# A minibinder along a strand of a pilus chaperone

The starting design is a 78-residue minibinder that lays its first strand alongside a strand of its target, a pili assembly chaperone N-terminal domain-containing protein from Enterobacterales.

Target sequence: MDIASQDRASLITLFNMSDETSNLQVRVFKWTQSNGNDNLTDTDDIIASPPFITLPPGGSFNFRVVRTNDAKVNAEQSYRVIIDELPKPQDKRSIGTGVGILIRNSLPLFVVNDSAIPKVQPSISDSGLIMTNNGTRHALLSDVEITNLNTQKKLRLTVNTVNGYVLQNSYKNYPIARGFYIPGDKYQVTYKVNRQPEKSTL

Starting design: MLYRNESAEVILRRLDDDARRVTIVPFFLEPGKRFDVQVLDAEDQRLLERTRVRFRSPDDPFRVPFRGTERIVTFERL

Predicted complex (target, then binder):
Amino acid sequence: MDIASQDRASLITLFNMSDETSNLQVRVFKWTQSNGNDNLTDTDDIIASPPFITLPPGGSFNFRVVRTNDAKVNAEQSYRVIIDELPKPQDKRSIGTGVGILIRNSLPLFVVNDSAIPKVQPSISDSGLIMTNNGTRHALLSDVEITNLNTQKKLRLTVNTVNGYVLQNSYKNYPIARGFYIPGDKYQVTYKVNRQPEKSTL
Amino acid sequence: MLYRNESAEVILRRLDDDARRVTIVPFFLEPGKRFDVQVLDAEDQRLLERTRVRFRSPDDPFRVPFRGTERIVTFERL
């Protein structure tokens, strides 16, 4: 989900398809990556309006994510919209004696300049495959495979939308199988950046 | 203007052991599009199930069988 840096808000529509009232809490967090880890922190950059929503059975509701400052951004700013379905005393979707399920929706939200681009460079060591993004836009990685060009051995990494985001000016380390990295050997990494195929020789 | 995501992450956390299935209604995804849907283990993100689904309306359910654990369900537009 993108908001152009000149825009103020985006609208999100919620639907309650159940026969019970749904109570939702909406929050927006600043999303950063440091030391290869994802972090969510409180922010005033974007607010959800309203932050609490009660949906009657079969109902719909529009809420807004609103920027508190309309200044243009140089590098992409990243956020998560967290929509929690609050537990009920009795949930007909479960057979338990109380609240059975907590459901959290996590939606990526980016405030982006039109000129922002990813700039991904892989590197490999015995600690793993490091994917560094020196660009001004996020990279969503997928289909990551390493080939040792000396042995022809291949390693396909588990990279998905949970762990595949490398934010602007950030990096992630993807562990590799013990013994796969041989110092002095040459490697090819094939991957996608935002669905576009890429290839690097290391 | 209505906004539809091309990708989403749904985190399911079971608070008791009684429920055997959770139904997700992915109202935030663009209807009429195909999605790659993955069910992951929440701790190590190991792939447990994968399917490709078209959601024809915002009220089409997606059913996730699980017990007594946390699951992550990802939706990525094809």

All structures and binding outcomes described here come from a predictive model, not from measurement.

Binder residues Glu9, Ile11, Arg13 and Leu15 form backbone hydrogen bonds with target Ser106, Arg104, Leu102 and Gly100, respectively. Binder Glu9 also makes a salt bridge with target Arg80, and binder Ser7 hydrogen-bonds to target Tyr165. From the binder's loops, Phe27 and Pro58 rest against target Phe15, while Phe66 meets target Ile101.

Each trial mutates the working design, the best one so far, and is compared with it.

## The paired strand and its surroundings

Trial 1 makes M1R/N5S, and predicted affinity is essentially unchanged. In the binder's N-terminal loop, Met1 only grazes target Leu11, whereas Arg1 forms a backbone hydrogen bond with it and a salt bridge with target Asp7. Binder Ser5 loses the faint contacts of Asn5. The new bonds bring no net benefit, and the starting design stays.

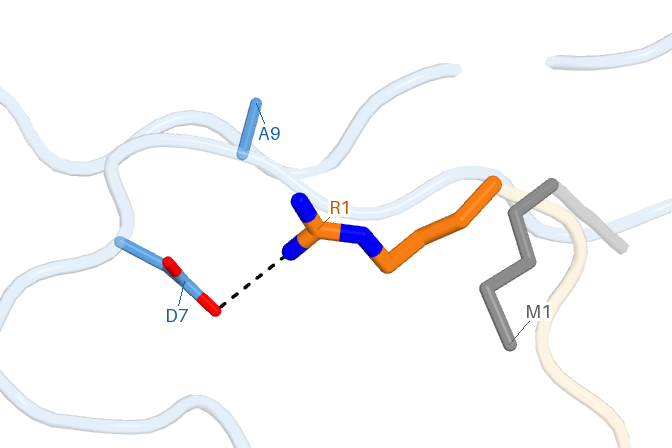
M1R beside target Asp7 and Ala9, with the old side chain in gray, the new one in orange and target residues in blue. The close-ups each come from a single predicted structure, whose polar contacts are dashed; some don't hold up in repeat predictions, and the text doesn't count them.

Trial 2, A8T/L12R, ranks far lower. In the binder's first strand, Ala8 lightly touches target Ser106 and Leu107, and Leu12 lies against target Ile103. The mutant cannot be placed reliably. A branched threonine may crowd the strand pairing, or arginine may put charge on a nonpolar patch.

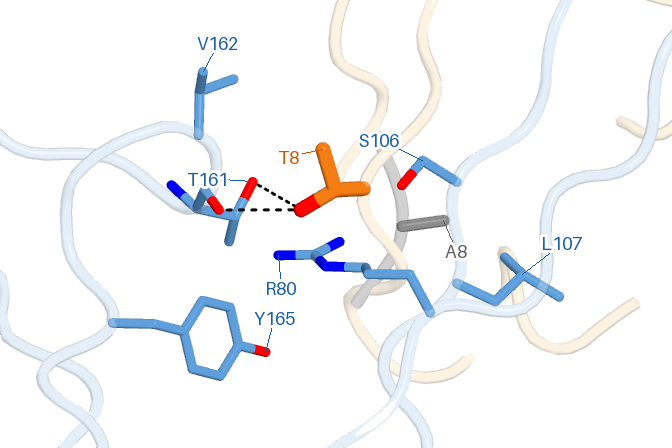
A8T with target Ser106, Leu107, Thr161 and Tyr165.

With L2R/E9K/R13P in trial 3, predicted affinity falls. Binder Leu2 originally contacts target Thr13, but the mutant's position is too uncertain to assign new contacts. Chemistry suggests two problems in the binder's strand: Lys9 would face the like charge of target Arg80, and Pro13 lacks the amide hydrogen for pairing with target Leu102.

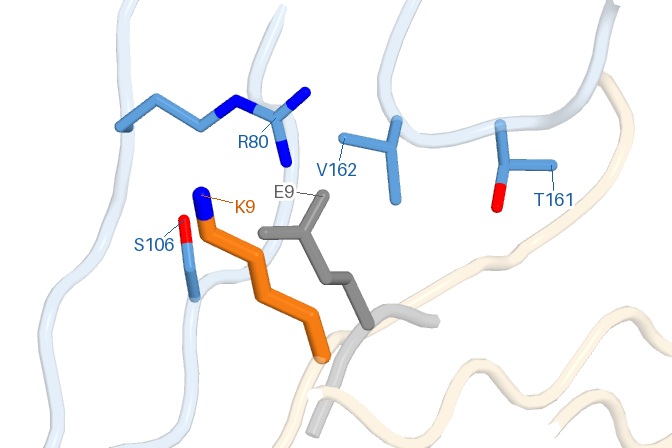
E9K with target Arg80, Ser106, Thr161 and Val162.

Trial 4 combines two loop mutations, E6Y/Q45Y, and is computed to be unfavorable. Binder Glu6 brushes target Arg195, while Tyr6 finds no stable partner. Binder Tyr45 still meets target Val162, but exchanges Gln45's hydrogen bond to target Asn163 for packing, and its backbone bonds to target Asn160. Elsewhere, hydrogen bonds to target Tyr165 and Arg195 disappear, which may outweigh the local gains.

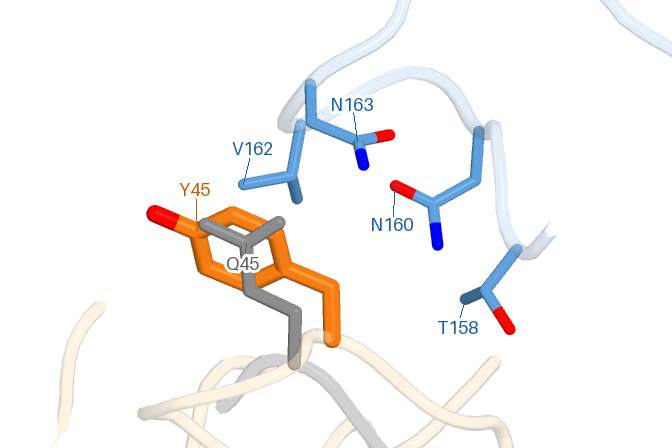
Q45Y with target Thr158, Asn160, Val162 and Asn163.

In trial 5, E6D/I11L/A19Y ranks lower. Before mutation, binder Ile11 lies against target Arg104, and binder Glu6 and Ala19 make only glancing contacts, the latter with target Ser94 and Ile101. No dependable arrangement emerges for the mutant. Tyrosine may be too bulky for its loop, though the other mutations could equally be responsible.

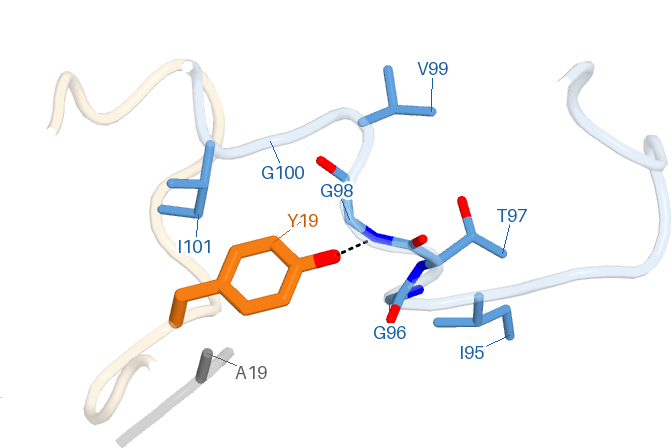
A19Y beside the target segment from Ile95 to Ile101.

Trial 6 introduces E9L/L12M/V22F, and predicted affinity falls. Binder Leu12 and Val22 originally cover target Ile103 and Ile101, and how their replacements sit is unresolved. Leucine at binder position 9 cannot form the salt bridge to target Arg80, a plausible cost shared with the lysine of trial 3. The starting design remains the working design.

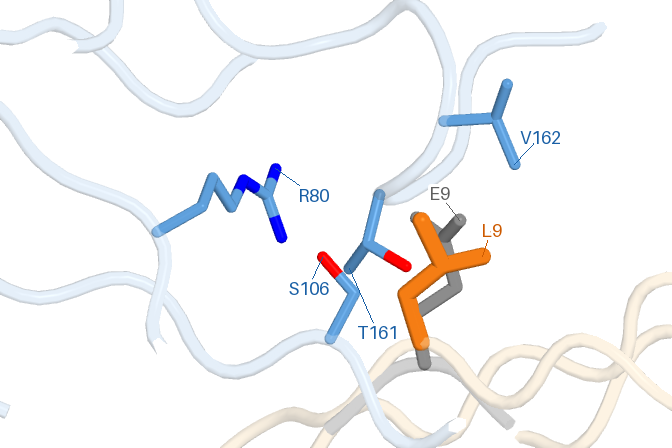
E9L with target Arg80, Ser106, Thr161 and Val162.

## The loops and the ends of the strand

Trial 7, A19V/D59R, is computed to be favorable. Both binder loop positions go from marginal contact to packing: Val19 against target Ile101, and Arg59 against target Phe15 and Met17. Valine adds nonpolar surface without tyrosine's bulk, and arginine's long chain probably reaches a patch that aspartate cannot cover. Both mutations are carried forward.

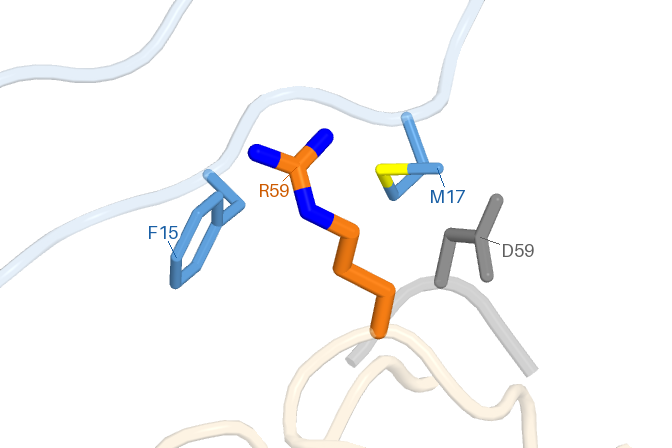
D59R with target Phe15 and Met17.

With S7T/D16Y in trial 8, predicted affinity rises. Binder Thr7 keeps serine's hydrogen bond to target Tyr165 and its contact with target Thr161, and its branched shape may stabilize the strand. Beyond the strand's other end, binder Asp16 meets only target Val99, whereas Tyr16 spreads across target Lys92, Val99 and Gly100. The pair joins the working design.

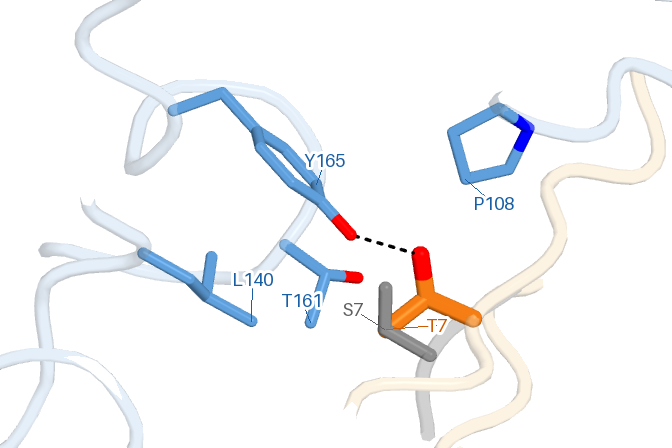
S7T with target Pro108, Leu140, Thr161 and Tyr165.

Trial 9 makes I11E/L29Y and ranks lower. Like isoleucine, binder Glu11 pairs with the backbone of target Arg104 and lies against that residue, but no salt bridge appears despite the opposite charges. Binder position 29 shifts its slight contact from target Phe15 to Met17. Binder Asp17 loses a hydrogen bond to target Gly100 while other contacts form, so the cause is unclear.

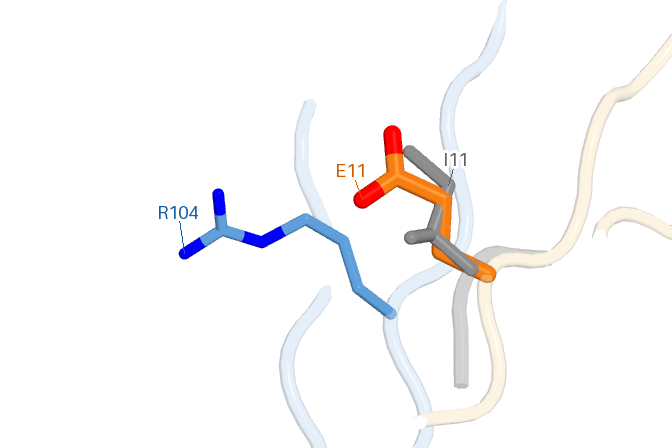
I11E beside target Arg104.

In trial 10, T7S/Y16D/R21E is computed to be unfavorable. Binder Ser7 makes the same contacts as threonine, but Asp16 replaces tyrosine's broad packing with a backbone hydrogen bond to target Gly100. Binder Glu21 loses arginine's light touch on target Gly96, and binder Asp17 again loses its hydrogen bond. The result agrees with trial 8, although the extra mutation prevents a clean reversal.

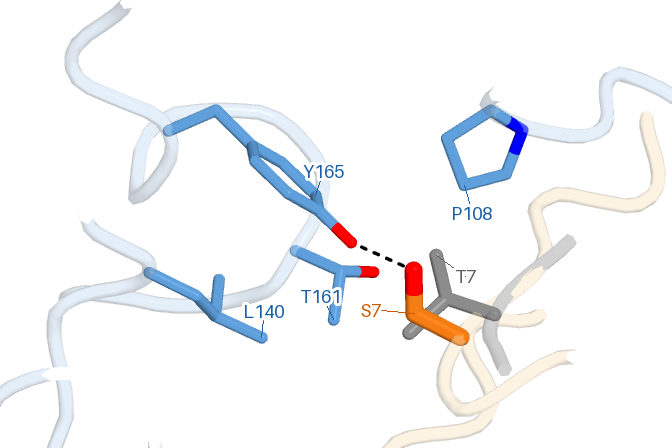
T7S with target Pro108, Leu140, Thr161 and Tyr165.

## The middle of the strand and the flanking patches

Trial 11 brings I11D/L12I/D18R, and predicted affinity rises. Binder Asp11 keeps the backbone bond to target Arg104 without packing against it, binder Ile12 loses leucine's contact with target Ile103, and binder position 18 has no steady partner before or after. These local changes do not explain the gain. It may come from new interactions elsewhere, including a salt bridge from binder Glu6 to target Arg195 and a hydrogen bond from binder Glu9 to target Thr161. All three mutations are kept.

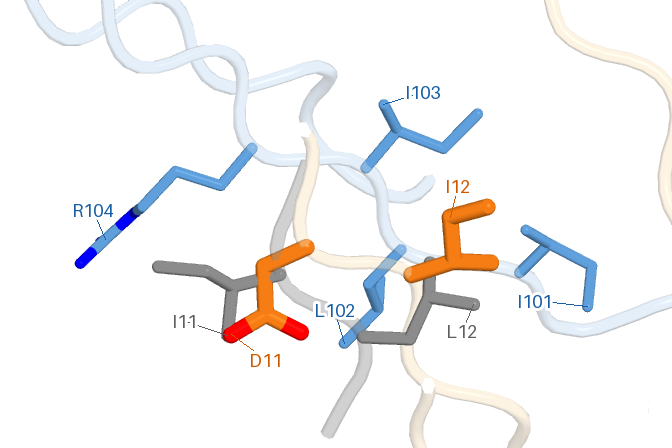
I11D/L12I with target Ile101, Leu102, Ile103 and Arg104.

With A8Y/P58L in trial 12, predicted affinity falls steeply. Binder Tyr8 presses against target Leu107, which alanine only grazes, while binder Leu58 gives up proline's packing on target Phe15. The binder shifts, and its Glu9 loses contact with target Thr161. Together with trial 2, this suggests that position 8 has little room, though each trial includes a second mutation.

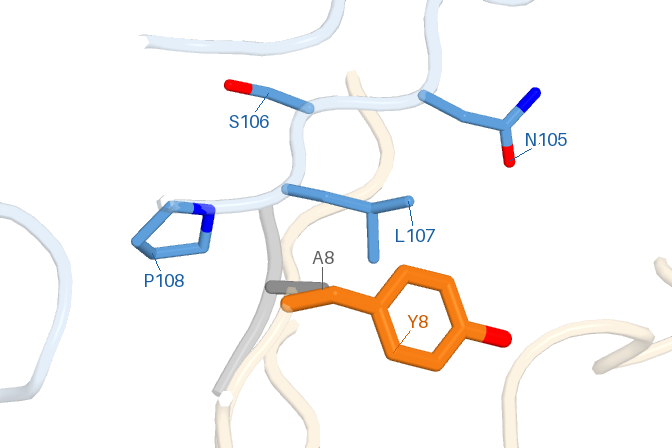
A8Y with target Asn105, Ser106, Leu107 and Pro108.

Trial 13, T7S/D11I/R59G, ranks far lower. Binder Ser7 still bonds to target Tyr165 but leaves target Thr161, as does binder Glu9. Binder Ile11 preserves the strand pairing. Binder Gly59 gains a backbone hydrogen bond with target Met17 but has no side chain to cover that residue or target Phe15. The new backbone bonding apparently cannot make up for the lost contacts.

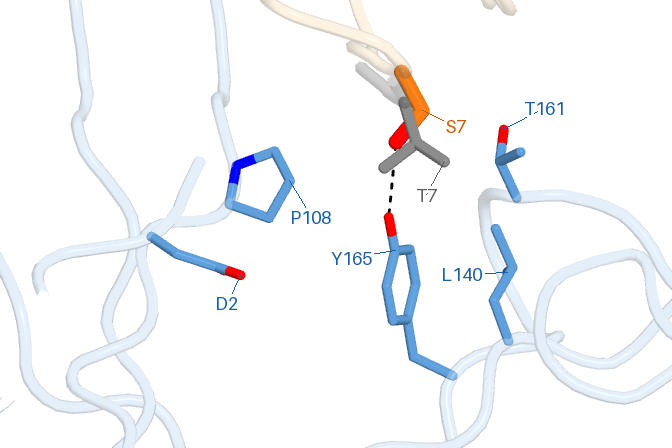
T7S with target Asp2, Pro108, Leu140, Thr161 and Tyr165.

In trial 14, Y16D/T74S is computed to be unfavorable. Binder Tyr16 now spans target Ile95, Gly98, Val99 and Gly100, and aspartate leaves only a backbone bond to Gly100. In the binder's sixth strand, Ser74 turns threonine's faint contact with target Thr161 into a hydrogen bond, while binder Glu9 loses its own bond to that residue. As in trial 10, removing the aromatic ring is a likely cost.

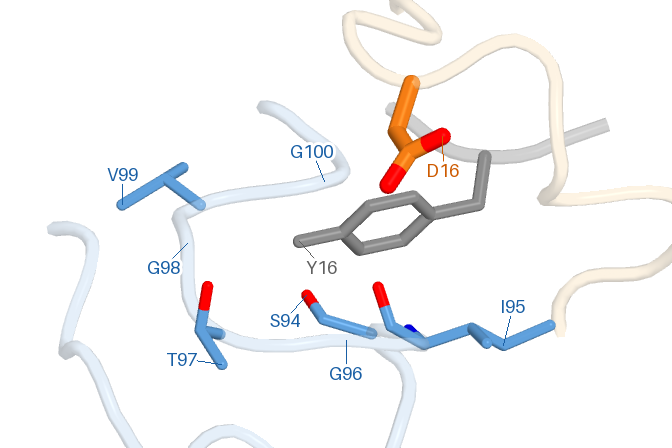
Y16D beside the target segment from Ser94 to Gly100.

Trial 15 makes A8G/E76Q and ranks higher. Binder Gly8 keeps alanine's light contacts, and binder Gln76, in the sixth strand, rests on target Leu140 and Thr161 as glutamate does. The gains appear elsewhere: binder Ile12 meets target Ile103, binder Phe27 meets target Asn105, and binder Tyr16 adds a backbone bond with target Gly100. Removing a methyl group or a charge may let the binder settle more closely. Both mutations are kept.

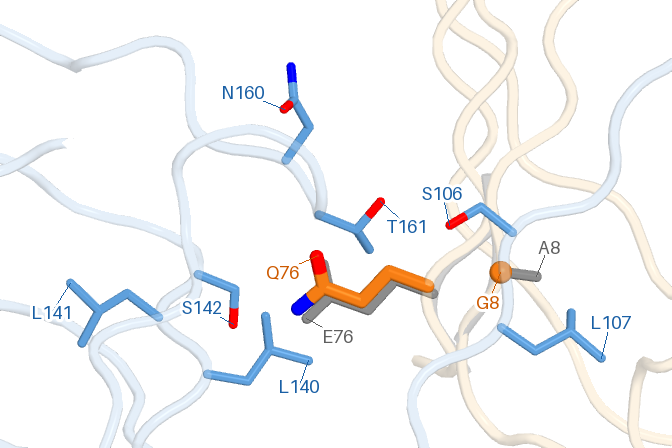
A8G/E76Q with target Ser106, Leu107, Leu140 and Thr161.

## The whole interface

The best design carries S7T/A8G/I11D/L12I/D16Y/D18R/A19V/D59R/E76Q. It ranks far higher than the start, and its interface is predicted with confidence.

Final design: MLYRNETGEVDIRRLYDRVRRVTIVPFFLEPGKRFDVQVLDAEDQRLLERTRVRFRSPRDPFRVPFRGTERIVTFQRL

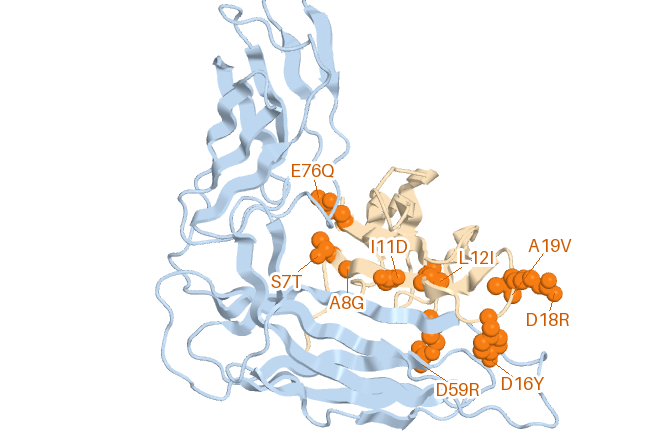
The final complex, with the target in pale blue, the binder in pale orange and side chains that differ from the start as orange spheres.

The predictions favor a binder that pairs its backbone with the target from Gly100 to Ser106 and covers the nonpolar patches alongside. Every trial changes several residues, so preferences at single positions remain inferences.

Along the binder's strand, they favor threonine at 7 for target Thr161 and Tyr165, a minimal residue at 8, glutamate at 9 for target Arg80, and a branched hydrophobic side chain at 12 for target Ile103. Aspartate at 11 belongs to a favorable combination and glutamate to an unfavorable one, so negative charge alone is a poor guide there.

Around the strand, they favor glutamate at binder position 6 for target Arg195, tyrosine at 16 over target Val99 and Gly100, and valines at 19 and 22 against target Ile101. Binder Phe27, Pro58 and Arg59 cover target Phe15, and binder Gln76 covers target Leu140 and Thr161.

In the binder, the predictions argue against a larger side chain at 8, loss of the acid at 9, charge at 12, proline within the paired strand, and short replacements at 16 or 59 that trade broad packing for a backbone hydrogen bond.